Biochemist: The target is acyl carrier protein from Pseudomonadota, with this sequence: MTIDIDELKNLILDAAEKEEPDGGISPDEVLFGEESRLDLDSIDALQISMAIQQRYGIRLSDSKETRRAMASLQSLAAFLSQ

The starting nanobody, numbered sequentially along its chain, is: QVQLVESGGGLVQAGASLRLSCAASGSDFDGYLVLMGWYRQAPGKQRELVAAILEGLGYINYADSVKGRFTISRDRAKNMVYLQMNSLKPEDTAVYYCNFRWIEGGGIEESWGQGTQVTVSS

Predicted complex (target, then binder):
């Protein structure tokens, strides 16, 4: 299954109740942490995880692989395509 | 059923420290993303988030009013969540509640503890 990065972006923004920042979000841009423009927190991460499960049928787990996947749209889309 | 029991509250003077504990039972949450949080409610106010940690991914957030003074932590082996509260102020007086949220069956499940009182005197 190929994940549409634009769809994933909108799903994340909707789940976190955030607006897209100026200039858009590039696929390799950091989504979480102090270097991120999105100001996503732990509550947002849970909501995003639920939205992913509802849309793609994939349950995210408590693993370092999942944390690495959540780093960017590109890494997350690749992880979900497996 | 997931049950949460808080402990460690009490009456202390301003500037003191307390450590709250939250004992979870009914699940070990193996493999699950679990949002574990501490909330507080002062008399006449709405319940507010104090600190939360998303187990598995390690994302943490704190309320601005407690940042730098409080620390949330997790002991997975003991199925415990802690809130270390340093430099306590009278405005920290509240009932503190432990809360777990996790994804199960296509929705977010939630459990609350019954609360532990923290009173900070001037």
């Amino acid at each position: 299954m190929t994940i549409d990065i634009d769809e994933l972006k909108n799903l994340i923004l909707d789940a976190a109740e955030k607006e897209e920042p100026d200039g858009g979000i590039s696929p390799d841009e950091v989504l979480f942490g102090e270097e991120s423009r999105l100001d996503l927190d732990s509550i947002d991460a849970l909501q995003i995880s639920m939205a992913i499960q509802q849309r793609y049928g994939i349950r995210l787990s408590d693993s370092k692989e999942t944390r690495r996947a959540m780093a960017s749209l590109q890494s997350l889309a690749a992880f979900l395509s497996q | 059923q997931v049950q949460l029991v808080e402990s460690g509250g009490g009456l202390v003077q301003a500037g003191a420290s307390l450590r709250l504990s939250c004992a979870a039972s009914g699940s070990d949450f193996d493999g699950y993303l679990v949002l574990m949080g501490w909330y507080r409610q002062a008399p006449g106010k709405q319940r507010e988030l104090v600190a939360a940690i998303l187990e598995g991914l390690g994302y943490i957030n704190y309320a601005d009013s407690v940042k730098g003074r409080f620390t949330i932590s997790r002991d997975r082996a003991k199925n415990m969540v802690y809130l270390q509260m340093n430099s306590l102020k009278p405005e920290d007086t509240a009932v503190y509640y432990c809360n777990f949220r996790w994804i199960e069956g296509g929705g977010i499940e939630e459990s609350w503890g019954q609360g532990t009182q923290v009173t900070v005197s001037s």

Structural biologist: Every structure and effect here comes from comparing computed models, and none is measured.

Biochemist: Does Gly31→Lys/Gly56→Leu undermine what the starting binder, our template, does well?

Structural biologist: Yes, predicted binding falls. In CDR1, Gly31 hydrogen-bonds through its backbone to the target's Arg59 and Asp62, whereas lysine makes no lasting contact. In CDR2, Leu56 settles against the target's Asp62 and Ser63, but the binder's Leu57 loses its backbone bond to Arg67. The added packing apparently cannot repay the lost bonds.

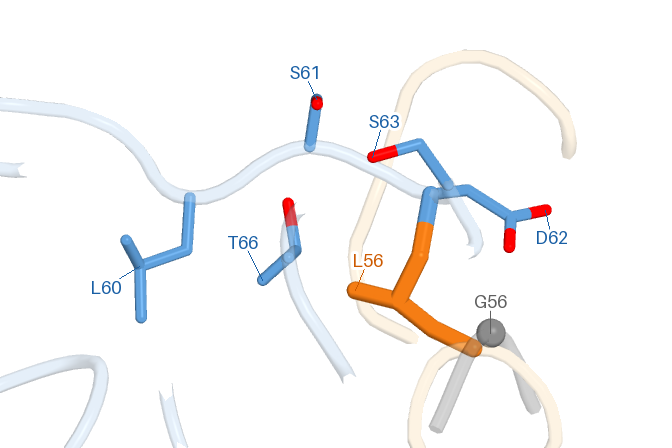
Gly56→Leu near the target's Asp62 and Ser63, with the old residue gray, the new one orange and target residues blue. Dashes in these pictures mark polar contacts in a single prediction; a bond that most other predictions lack is treated as absent in the text.

Biochemist: Does Leu54→Phe/Gly56→Arg make this a better binder?

Structural biologist: No, a far worse one by prediction. Leu54 in CDR2 rests on the target's helical Ser42, Ala45 and Leu46. Either larger side chain might crowd the interface, but the variant has no reliable placement to inspect.

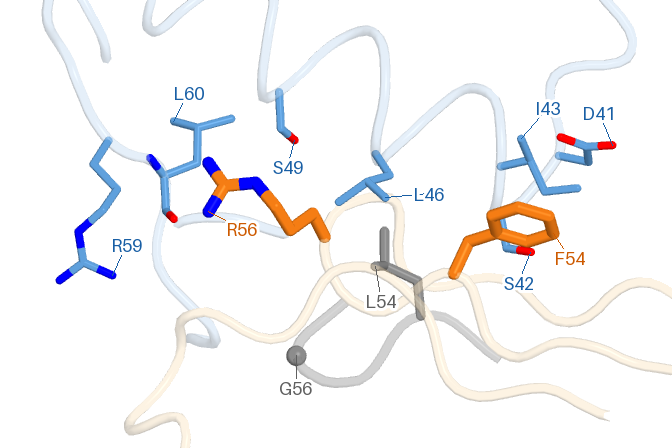
Leu54→Phe/Gly56→Arg laid onto the template's pose, near the target's Ser42, Leu46 and Arg59.

Biochemist: Should I prioritize Leu57→Ile/Ile60→Ser?

Structural biologist: No particular reason; expected binding is about the same, and the template stays. Leu57 covers the target's Thr66, Arg67 and Met70. Isoleucine packs only on Thr66 but keeps the backbone bond to Arg67, which may matter more. Ser60 gives up just a glancing contact with the target's Ser42, and the binder's Asp30 comes near the like-charged Asp62 of the target.

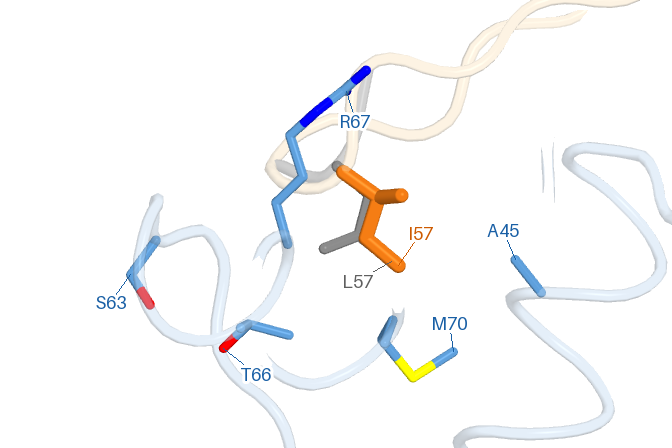
Leu57→Ile beside the target's Thr66, Arg67 and Met70.

Biochemist: Would the Tyr32→Asp/Glu55→Asp variant outcompete the template?

Structural biologist: Plausibly it would, by prediction, and it becomes the template. Tyr32 in CDR1 only brushes the target's Arg59 and Asp62, while aspartate forms a salt bridge with Arg59. Position 55 loses a faint contact with Asp62, another acid. The new charge pair is the likelier cause, though the substitutions come together.

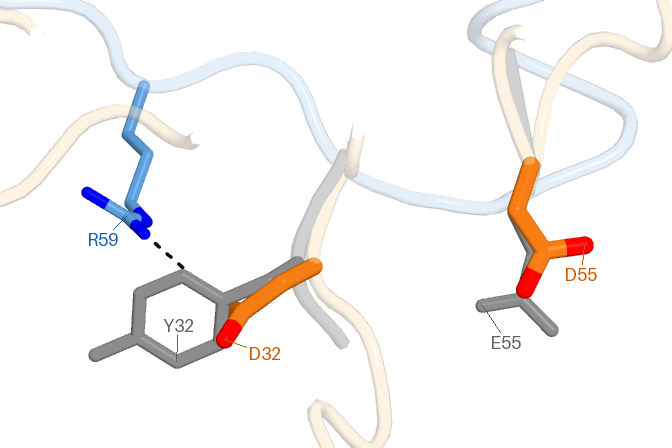
Tyr32→Asp/Glu55→Asp, with the target's Arg59.

Biochemist: Does Leu54→Val/Arg101→Asn undermine the new template?

Structural biologist: Yes, severely in the model. The shorter valine keeps the target's Ser42 but no longer reaches Ala45 or Leu46. In CDR3, Arg101 grazes the target's Ile43 and Leu46, and asparagine grazes only Leu46. Leucine may be the best-fitting size at 54, but losing the arginine could also contribute.

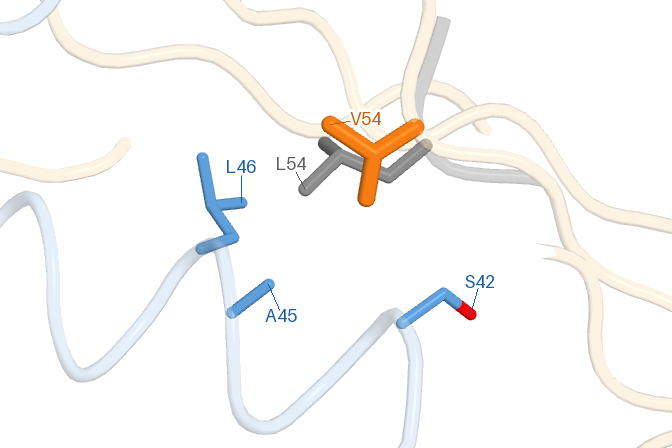
Leu54→Val facing the target's Ser42, Ala45 and Leu46.

Biochemist: Is the binder better with Leu33→Phe/Ile60→Leu?

Structural biologist: No, it is predicted to be much worse. Leu33 in CDR1 lies along the target's Leu60, Ser61 and Asp62, and phenylalanine adds Ser49 and Thr66. Leu60 of the binder just touches the target's Ser42, and the binder's Asn61 gains a hydrogen bond to Asp41. These added contacts don't explain the loss.

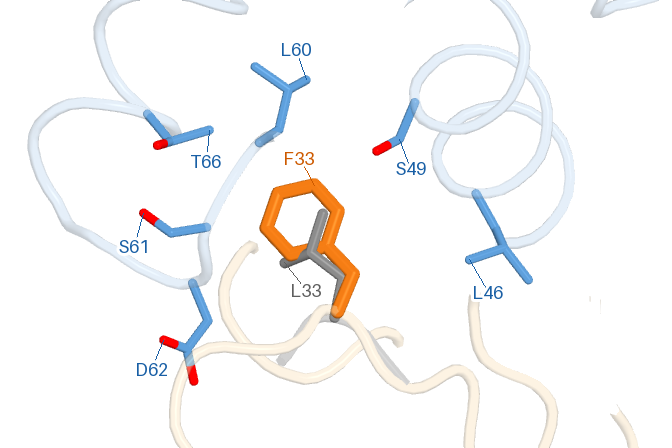
Leu33→Phe among the target's Ser49, Leu60, Ser61, Asp62 and Thr66.

Biochemist: Does Tyr59→Gln/Arg101→Tyr deserve priority?

Structural biologist: No, predicted binding drops sharply. In this template, Tyr59 of CDR2 sits against the target's Phe32, Ser42, Ala45 and Arg67. Polar glutamine may suit that partly greasy patch poorly, and Arg101 is replaced again. Without a trustworthy pose, I can't separate the two.

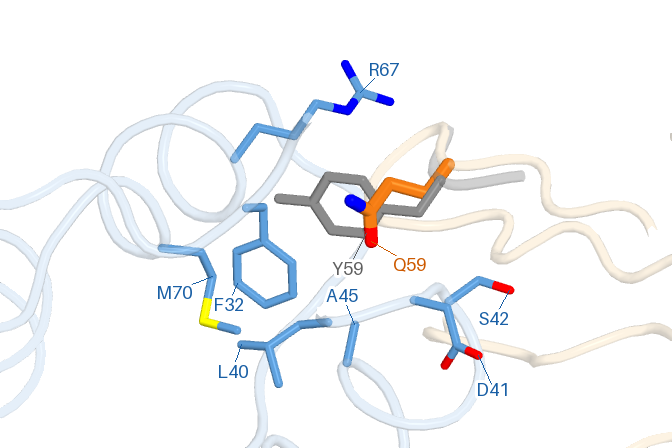
Tyr59→Gln, with the target's Phe32, Ser42, Ala45 and Arg67.

Biochemist: Would Gly31→Glu/Leu57→Glu beat the template to the target?

Structural biologist: It would plausibly lose, the model says. Glu31 only skims the target's Ser61 and Asp62, without glycine's backbone bond to Asp62. Glu57 forms a salt bridge with the target's Arg67 and touches Lys64, but abandons the earlier packing and the backbone bond to Arg67. One charge pair seems too little compensation.

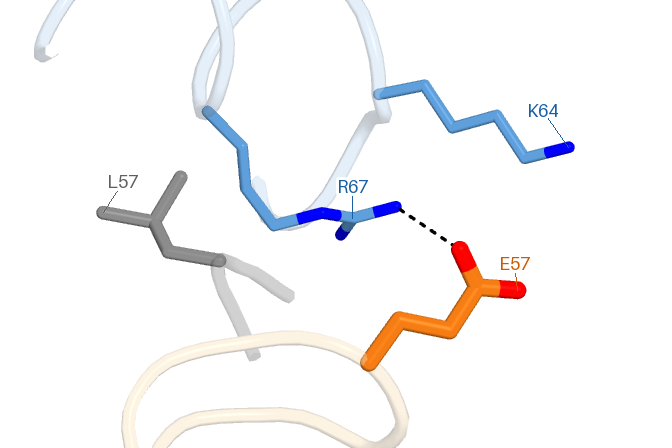
Leu57→Glu near the target's Lys64 and Arg67, with the old binder laid onto the new pose.

Biochemist: Does Ala52→Pro undermine anything?

Structural biologist: No, it keeps pace in the prediction, and the template stays. Either residue at this CDR2 position makes only slight contact with the target's Ser42. The binder's Leu54 slips off the target's Leu46, so that one contact looks dispensable.

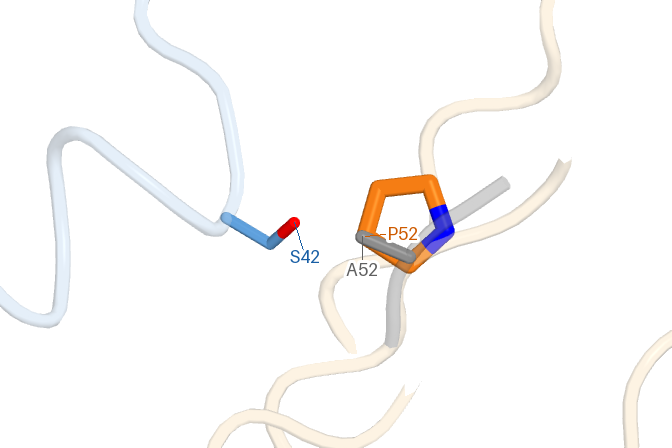
Ala52→Pro next to the target's Ser42.

Biochemist: Does Gly56→Phe/Ile108→Glu improve the binder?

Structural biologist: No, its computed binding is far weaker. Phe56 turns a faint contact with the target's Asp62 into packing and a backbone bond. In CDR3, Ile108 covers the target's Leu46 and Met50, but glutamate holds only Met50, and the binder's Leu54 also leaves Leu46. A charge on this hydrophobic face is probably costly, though replacing the glycine may hurt too.

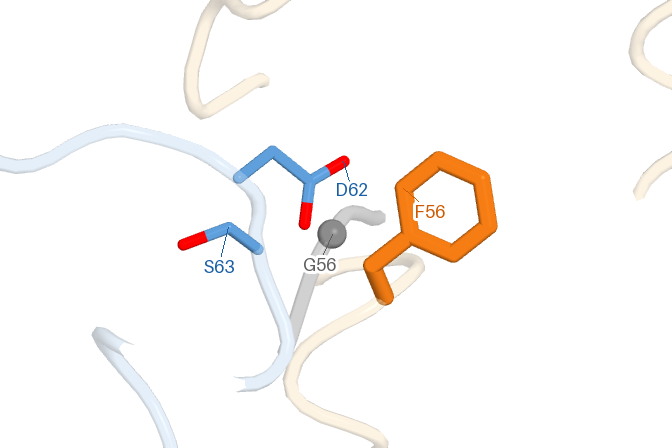
Gly56→Phe beside the target's Asp62 and Ser63.

Biochemist: Should Gly56→Pro/Arg101→Ile be high on my list?

Structural biologist: No, expected binding falls steeply, and no convincing pose emerges. Gly56 hardly touches the target's Asp62, but glycine permits backbone turns that proline cannot make. Every variant replacing Gly56 or Arg101 so far loses, so both may support loop shape, although neither is changed alone.

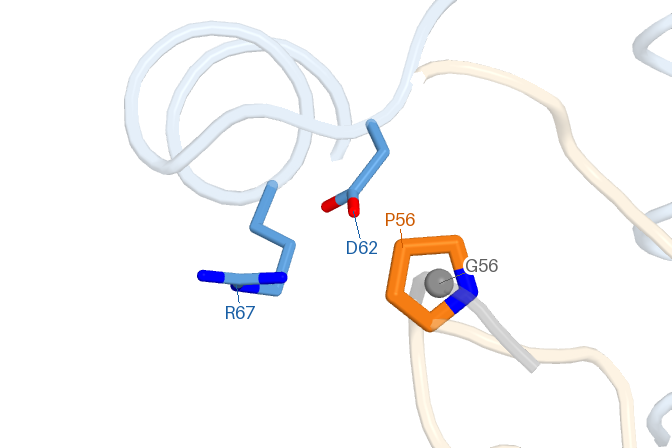
Gly56→Pro, with the target's Asp62 and Arg67.

Biochemist: Would Gly31→Pro/Gly58→Leu outcompete the template?

Structural biologist: It is predicted to lose badly, with its placement uncertain. Gly31 bonds to the backbone of the target's Asp62, while Gly58 in CDR2 merely brushes Arg67. Lysine, glutamate and proline at 31 all appear in losing variants, suggesting that this close approach needs glycine.

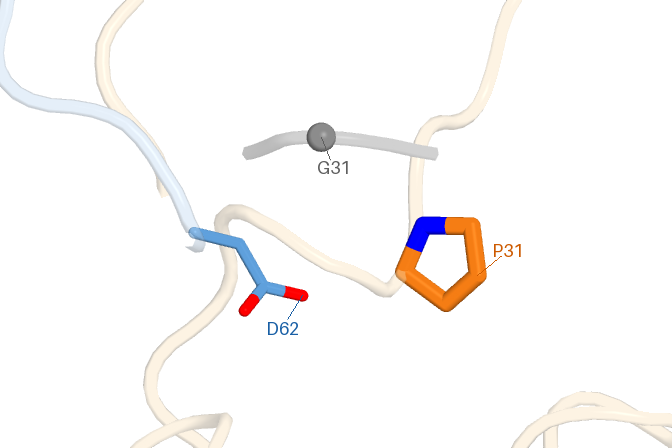
Gly31→Pro laid onto the template's pose, near the target's Asp62.

Biochemist: Does Tyr59→Ile/Gly107→Glu undermine the template's strengths?

Structural biologist: No, it builds on them in the prediction and takes over as the template. Ile59 keeps the target's Phe32 and Ser42, trading Ala45 and Arg67 for Asp41. Position 107 in CDR3 grazes the target's Met50 as before. The binder's Gly31 also regains its bond to Arg59, absent from the previous template. A compact hydrophobic residue at 59 may seat the binder better, though Glu107 could share the credit.

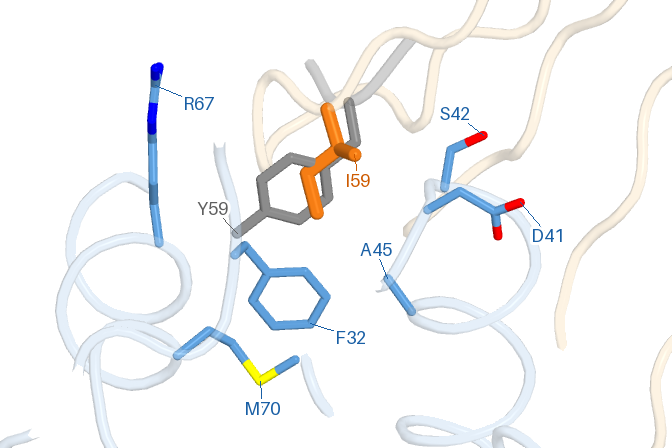
Tyr59→Ile beside the target's Phe32, Asp41 and Ser42.

Biochemist: Does Leu33→Ile/Ile103→Tyr make a better binder?

Structural biologist: No, a much poorer one in the model. Ile33 keeps the target's Leu60 and Ser61 but loses Asp62. In CDR3, Ile103 lies on the target's Leu46, Ser49 and Met50, whereas tyrosine shifts to Met50 and Gln53. Gly31 also loses its bond to the target's Arg59. Both sites seem sensitive to shape, though either could be responsible.

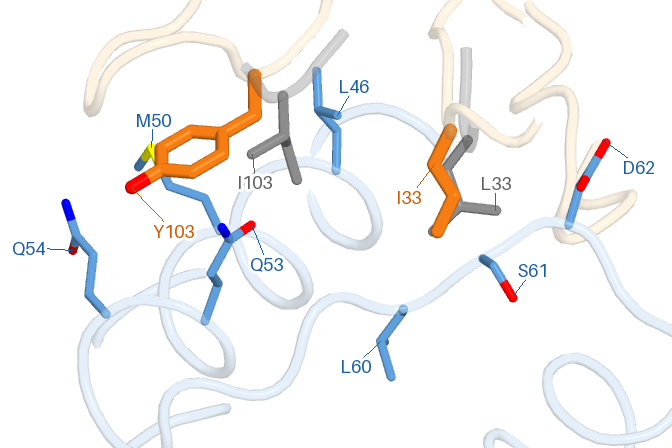
Leu33→Ile/Ile103→Tyr, with the target's Leu46, Met50, Gln53 and Leu60 through Asp62.

Biochemist: Should I prioritize Asp32→Phe/Gly58→Asn?

Structural biologist: No, predicted binding falls. Phenylalanine swaps the salt bridge with the target's Arg59 for a glancing contact, much like the original tyrosine's. Asn58 loses glycine's slight touch on the target's Arg67. This supports an acid at 32, without ruling out a cost at 58.

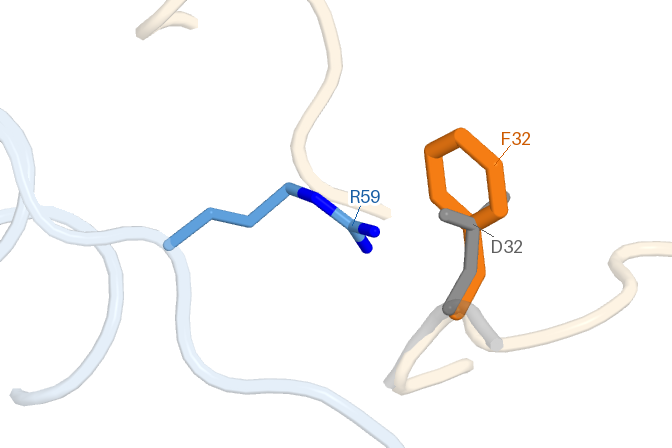
Asp32→Phe opposite the target's Arg59.

Biochemist: Would Ile59→Leu outcompete the template?

Structural biologist: Plausibly yes; predicted binding rises, and it becomes the template. Leucine keeps the target's Phe32 and Ser42 and lets go of Asp41. As a lone substitution it earns the credit, although the contacts don't show why. Branching farther from the backbone may simply fit better.

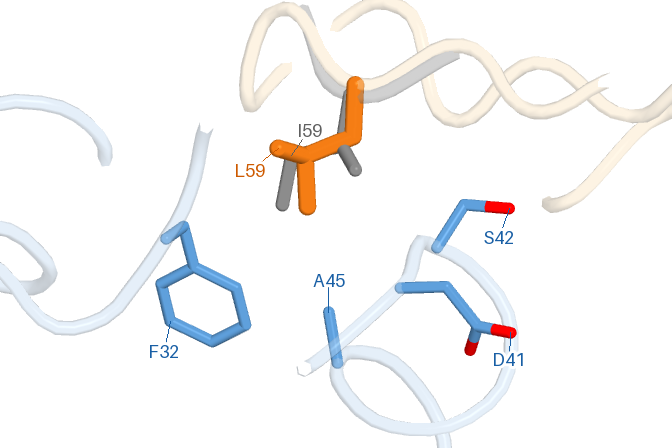
Ile59→Leu near the target's Phe32, Asp41 and Ser42.

Biochemist: Which design comes out best overall?

Structural biologist: The one from that step, carrying Tyr32→Asp/Glu55→Asp/Tyr59→Leu/Gly107→Glu. It is predicted to bind far better than the start, with a confidently modelled interface. Its sequence is: QVQLVESGGGLVQAGASLRLSCAASGSDFDGDLVLMGWYRQAPGKQRELVAAILDGLGLINYADSVKGRFTISRDRAKNMVYLQMNSLKPEDTAVYYCNFRWIEGGEIEESWGQGTQVTVSS

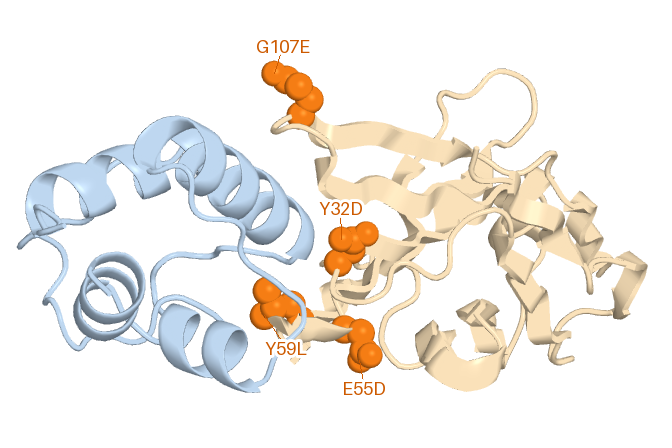
The final complex, with the target pale blue, the binder pale orange and side chains that differ from the start as orange spheres.

Biochemist: So what does this target want from a binder?

Structural biologist: The predictions favor aliphatic side chains on its helical face. The binder's Leu35, Leu54, Ile103 and Ile108 cover the stretch from the target's Ser42 to Met50. Leucine is preferred at 59, against the target's Phe32, and leucine or isoleucine serves at 57, by Thr66.

Along the target's loop from Arg59 to Asp62, they favor Gly31 for backbone bonds, an acid at 32 to pair with Arg59, and Leu33 for packing. Three polar anchors remain unchanged throughout: framework Arg76 pairs with the target's Asp62, Asn61 bonds to Ser42, and the backbone of Gly106 bonds to Gln54.

They disfavor charged or polar replacements at 57, 59 and 108, reshaping Leu33, Leu54 or Ile103, and replacing Arg101 or the glycines at 31, 56 and 58. Those cautions all rest on paired substitutions, so each is an inference about the individual position.